Biochemist: The target is a bacterial nucleoside 2-deoxyribosyltransferase: MEDKGTPKVYLAVPIVNYYDSEITSLLGKILTDLGFEISSPWVLSGKDVGKTPEEIFFRDINAVKDSDILLAEISKPSHGVGMEVMQAYVSKKRIILVAREDSNISFLVRGIPGAILVEYSDYVDLEGKLRKILKEMTLL

The starting nanobody, numbered sequentially along its chain, is: QVQLQESGGGLVQAGGSLRLSCAVSGITFSEVLFYWYRQAPGKQRELVAIILRKGIASYADSAKGRFTISRDNTKNTVYLQMDNLKPEDTAVYYCNAYYRLSEYWGQGTQVTVSS

Predicted structure:
């Protein structure tokens, strides 16, 4: 990673059919603690008031393209998360996927070349595993 | 202005108990997750416990079975009940919250466990 600015992470979480504000807040905290800029801050509020679907599409996809890393919570399926993950792959971004250990994860998602999958048993376990991975990335 | 203020630390013999408190103001308390961290001399700060909005808790292995995190939404206060304390629990304990893209920390309270 040769970015001399603040490294950017696109935080991808389900919003439409499922929104877990607690896991989203934990992920946001970890990123903030480690000095990352979150390129998708609207996920922390869980709302997109006053935006058309076209505005959301371009905002989200352009924010993925502008990030250095995509961090996705994939414990529950989401169309938007899947699209954002695929855009990160096509754009050659680093991909970290986090999921609860008991999640039923698509083989297509598991097959993404170069993506790091972090399975976690609880929030403290996630925090420890994710901090280690993110710190290793910033050392490069 | 967001404030987190810890209290309840002190000196205790091994096997004893302490209850830490974290008084919180300046945020919408019921909407926020709270964290307890600790830092022993010469060590990195480590996460001890997390409490969710609905009161469900998650603990580090070193704390499981001995520590209980809780919250009181009427008093805007987070607690850490620490039982069966060991010398290795000696540290400064910090209350922490993440709110509106920013972190907030208390100043910490010292817990010292003598053998």

Structural biologist: All the structures and binding effects we discuss are computed predictions, not laboratory measurements.

Biochemist: Does Y35→R + Y98→H make the nanobody a better or a worse binder?

Structural biologist: A worse one, by prediction. Originally, Y35 in CDR1 rests against target L26 and K29, while Y98 in CDR3 lies along the target helix from S25 to T32 and hydrogen-bonds to T32. The variant has no reliable pose, and neither mutation can be blamed alone.

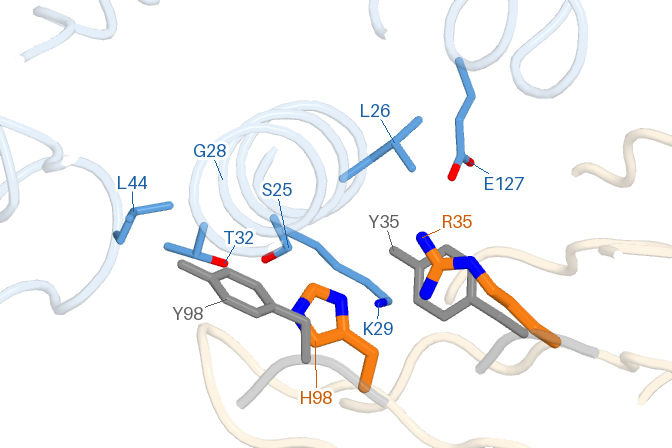
Y35→R + Y98→H near target L26, K29 and T32, with old side chains gray, new ones orange and target residues blue. In every panel, a dashed line is a polar contact in that particular model; the text counts only contacts that most of the models share.

Biochemist: Will the target be bound less tightly after Y35→R + N96→Q?

Structural biologist: Yes, less tightly, the model suggests. Binder N96 normally hydrogen-bonds to target K29. The new contacts are uncertain, but arginine at 35 would bring positive charge near that lysine, and the longer glutamine might misalign the bond.

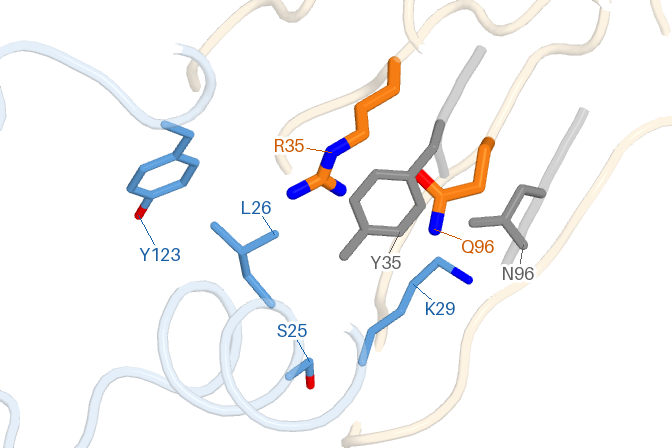
Y35→R + N96→Q beside target S25, L26 and K29.

Biochemist: Would you expect L33→V to loosen the binder's hold?

Structural biologist: Yes, it is predicted to loosen. L33 in CDR1 touches target E22. Valine is shorter and branches closer to the backbone, so it may not reach, though no trustworthy pose confirms this.

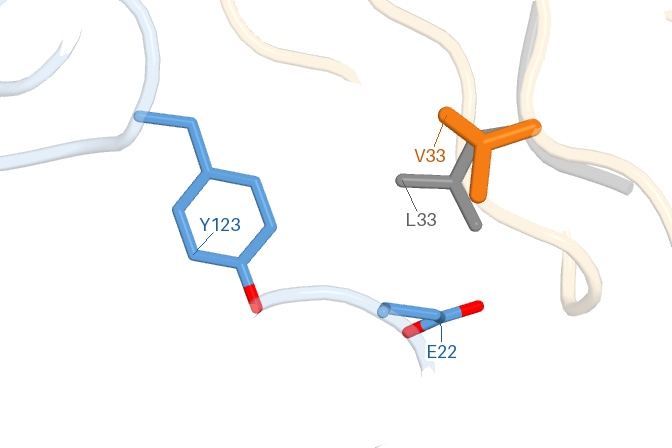
L33→V with target E22 and Y123.

Biochemist: Is the binder better or worse with Y35→M?

Structural biologist: Worse, as modelled, and its placement is uncertain. Methionine is uncharged, so repulsion cannot explain every setback at this position. I infer that tyrosine's flat ring supports target L26 and K29 better than a flexible chain does.

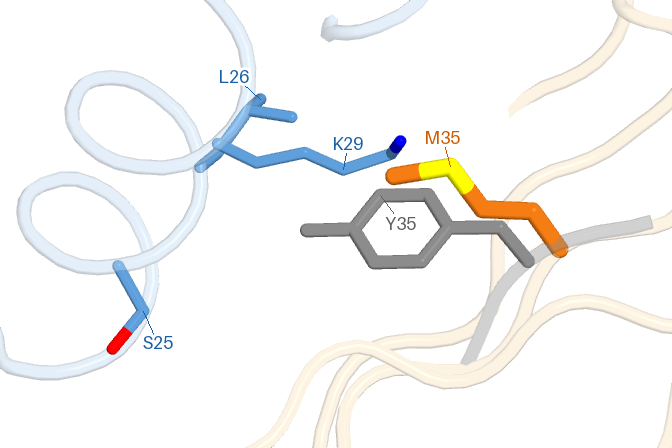
Y35→M next to target L26 and K29.

Biochemist: Is the target held less tightly after L33→R + E103→D?

Structural biologist: Yes, weaker binding is predicted. Binder E103 forms a salt bridge with target K29 but sits near the like charge of target D33. Aspartate keeps that charge with less reach, while arginine replaces the leucine touching target E22. Without a dependable pose, I cannot say what either new residue does.

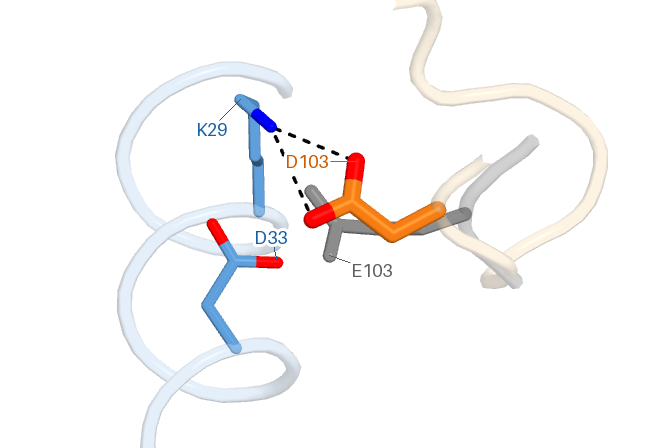
E103→D with target K29 and D33.

Biochemist: Would L33→K + L52→Y loosen the hold?

Structural biologist: Yes, the computed hold loosens. Both binder leucines contact target E22, and L52 in CDR2 also meets target Y123. Lysine might seem a natural partner for the glutamate, but combined with the bulkier tyrosine it yields no convincing pose.

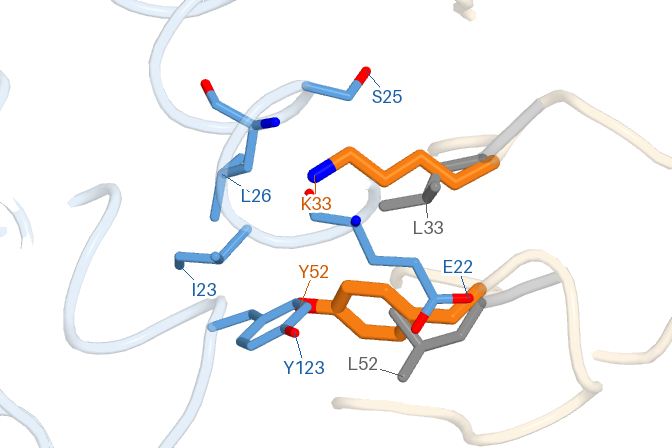
L33→K + L52→Y, laid onto the earlier design's pose, near target E22 and Y123.

Biochemist: How about L101→M: a better or a worse binder?

Structural biologist: A better one, by prediction, so it becomes the baseline. Leucine at this CDR3 position touches only target L44. Methionine keeps that contact and adds target P41, probably because its longer, unbranched chain reaches further across this nonpolar patch.

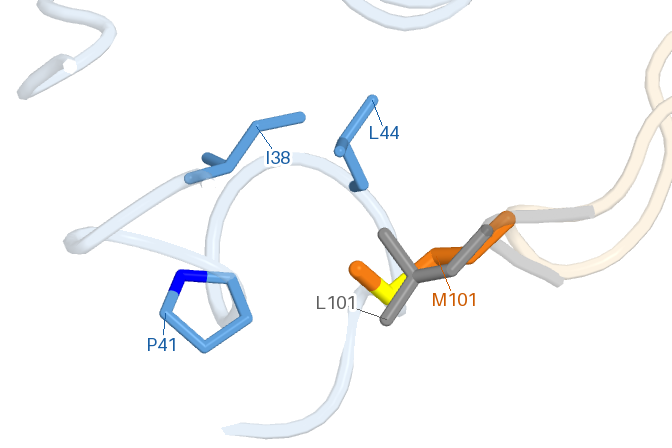
L101→M beside target I38, P41 and L44.

Biochemist: Will binding be less tight after E103→I?

Structural biologist: No, it is predicted to be far tighter, and this mutation joins M101 in the baseline. Isoleucine gives up the salt bridge to target K29 but nestles against target K29, T32 and D33. Removing the repulsion from D33 and covering more helix probably outweighs the lost bridge. Elsewhere, binder R53 and K54 gain hydrogen bonds to target S21 and E22, respectively.

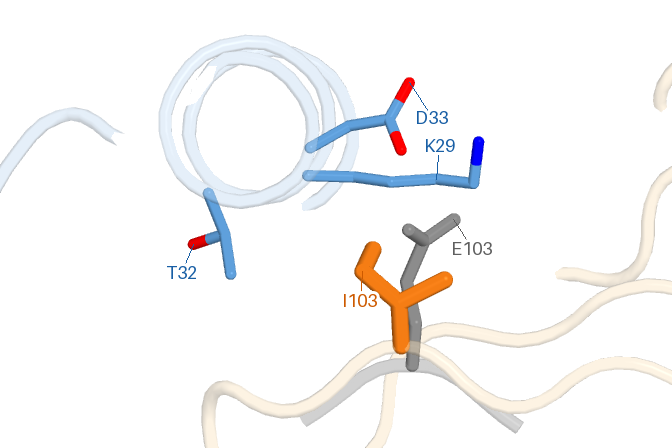
E103→I with target K29, T32 and D33.

Biochemist: Do you expect L52→Y to loosen the grip?

Structural biologist: Yes, the modelled grip loosens greatly. Tyrosine retains leucine's contacts with target E22 and Y123 and even hydrogen-bonds to the Y123 backbone. However, the bonds just gained by binder R53 and K54 disappear, as does the salt bridge from binder K64 to target D122. The larger ring may displace CDR2.

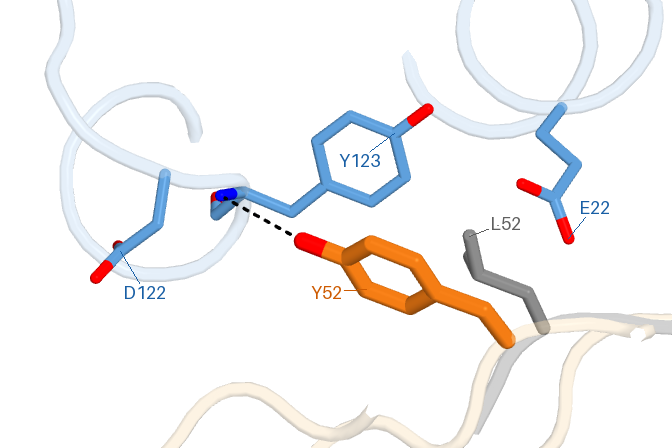
L52→Y among target E22, D122 and Y123.

Biochemist: Does R53→H + I103→S give a better or a worse binder?

Structural biologist: A far worse one, in the prediction. Histidine still hydrogen-bonds to target E22 but loses arginine's salt bridge there and its contacts with target S21. Serine trades isoleucine's packing along the helix for a hydrogen bond to target D33. Either loss could be responsible.

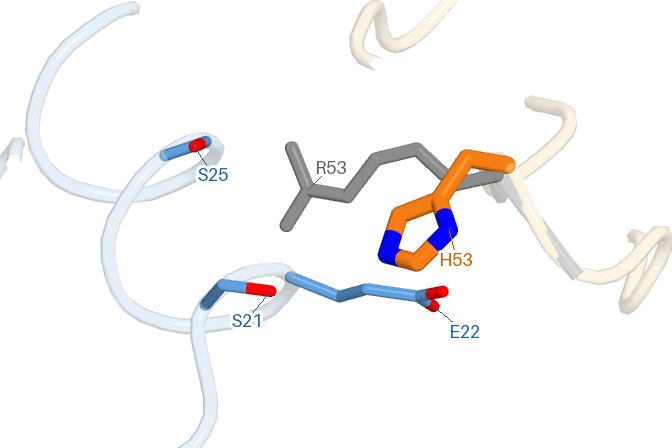
R53→H near target S21, E22 and S25.

Biochemist: Will the target be bound less tightly with R53→P + Y98→F?

Structural biologist: No, about equally tightly as computed, so the baseline stays. Proline touches target E22 without arginine's polar bonds. Phenylalanine loses the hydrogen bonds to target G28 and T32 but still covers that helix. This suggests the ring matters more than the hydroxyl, although the mutations could offset each other.

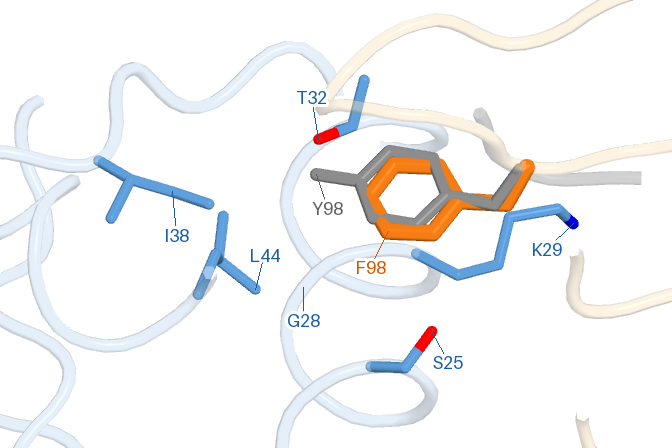
Y98→F with target S25, G28, K29 and T32.

Biochemist: Should S58→I loosen the hold?

Structural biologist: Yes, a looser hold is expected. S58 in CDR2 hydrogen-bonds to the backbone of target V124. Isoleucine contacts target D122, Y123 and V124 but loses that bond, and binder K64 loses its salt bridge to D122. A small polar side chain seems to suit this spot better.

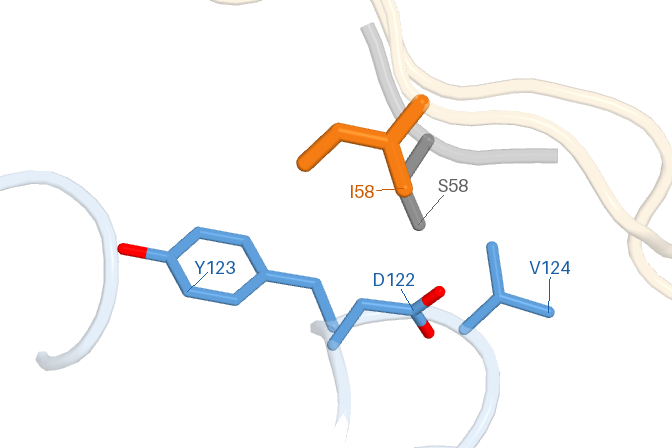
S58→I beside target D122, Y123 and V124.

Biochemist: Would you judge L52→G + R53→P a better or a worse binder?

Structural biologist: Better, by prediction, and both mutations enter the baseline. Glycine leaves target Y123 and only grazes target E22, while proline rests on E22 without a salt bridge. Meanwhile, binder S58 settles against target D122, Y123 and V124. Glycine's freedom and proline's rigidity may reshape CDR2 favorably, but neither earns the credit alone.

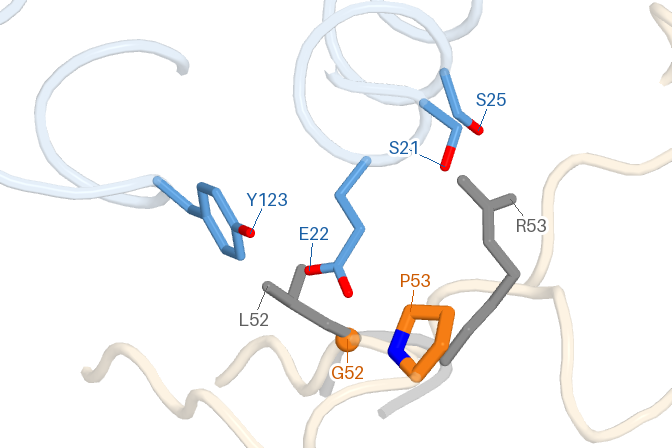
L52→G + R53→P near target S21, E22 and Y123.

Biochemist: Does Y98→Q leave the target less tightly bound?

Structural biologist: Yes, far less tightly in the model, with no credible pose. The baseline tyrosine spans target S25, G28, K29 and T32. Glutamine can form hydrogen bonds, but presumably cannot replace a broad ring over the flat patch that the target's glycine leaves.

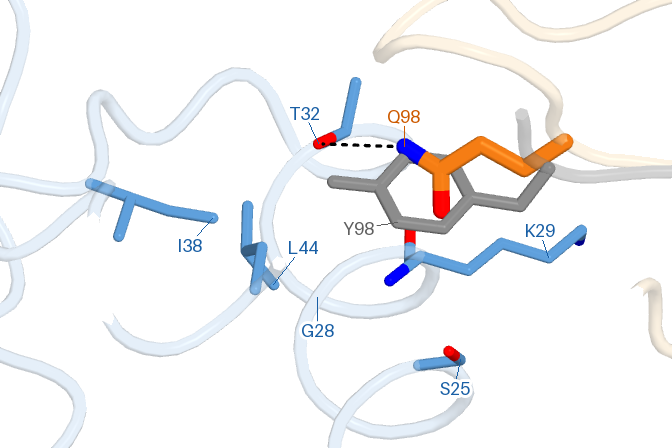
Y98→Q alongside target S25, G28, K29 and T32.

Biochemist: Would you expect S58→K + Y98→T to loosen the grip?

Structural biologist: Yes, the predicted grip loosens sharply. The new contacts are unresolved, but lysine may crowd the place where serine hydrogen-bonds to target D122 and V124, and threonine removes the ring over target G28.

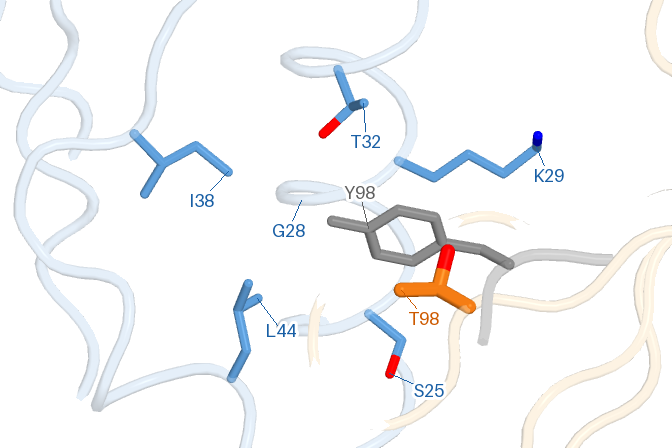
Y98→T near target G28, K29 and T32.

Biochemist: Is the binder better or worse after Y98→I + I103→T?

Structural biologist: Far worse, as computed. Binder Y98 and I103 both press on target K29 and T32. Losing the ring while making its neighbor smaller and more polar plausibly undermines that shared patch, though the variant cannot be placed reliably.

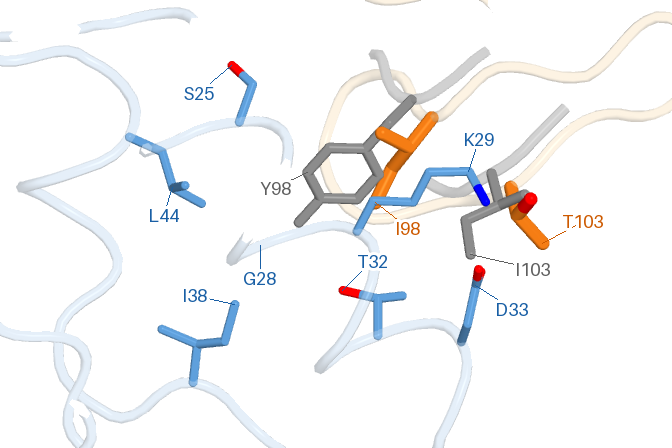
Y98→I + I103→T with target G28, K29, T32 and D33.

Biochemist: Will the target be held less tightly after L33→A + I103→A?

Structural biologist: Yes, much less tightly, according to the prediction. Alanines are probably too short to replace binder L33 against target E22, or binder I103 against target K29, T32 and D33. No clear pose emerges, and the two effects cannot be separated.

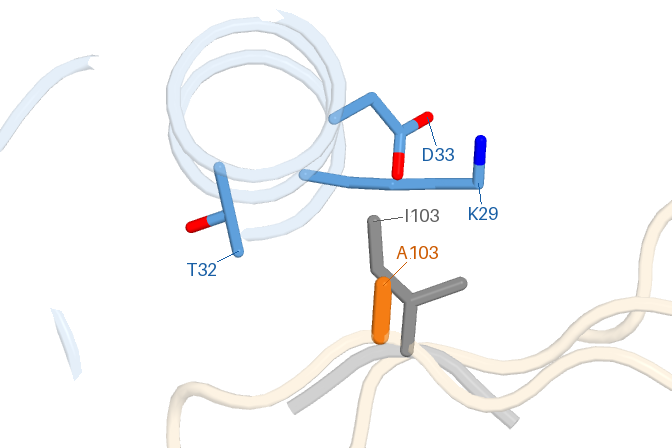
I103→A beside target K29, T32 and D33.

Biochemist: Which design comes out best overall?

Structural biologist: The one carrying L52→G + R53→P + L101→M + E103→I, predicted to bind far better than the start, with a confidently modelled interface: QVQLQESGGGLVQAGGSLRLSCAVSGITFSEVLFYWYRQAPGKQRELVAIIGPKGIASYADSAKGRFTISRDNTKNTVYLQMDNLKPEDTAVYYCNAYYRMSIYWGQGTQVTVSS

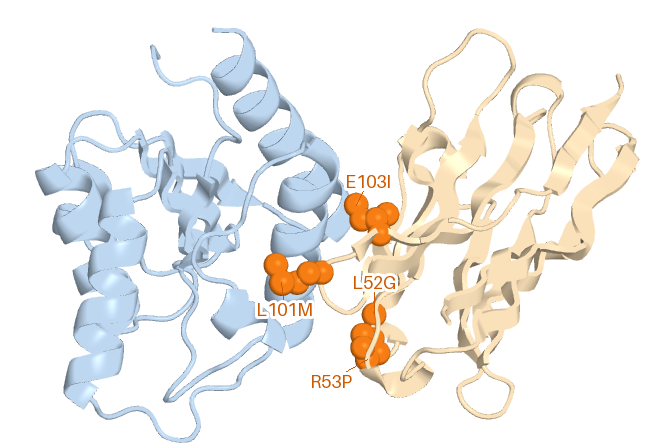
The final complex, with the target pale blue, the binder pale orange and side chains that differ from the start as orange spheres.

Biochemist: So what does this target want from a binder?

Structural biologist: The predictions favor close packing along the target helix from E22 to D33. On the binder, that means leucine at 33, tyrosine at 35, tyrosine or perhaps phenylalanine at 98, and isoleucine rather than an acid at 103, with Y37 and N96 hydrogen-bonding to target K29. Methionine at binder 101 extends the interface to target I38, P41 and L44. In CDR2, they favor glycine and proline together at 52 and 53, and a small hydrogen-bonding serine at 58 facing target D122 to V124.

They argue against removing the binder's rings at 35 or 98, adding bulk at 52 or 58, and shortening 33. Small residues at 103 and positive charges at 33 or 35 also fare poorly, though only paired mutations support that. Here, a snug fit is often predicted to be worth more than an extra hydrogen bond or salt bridge.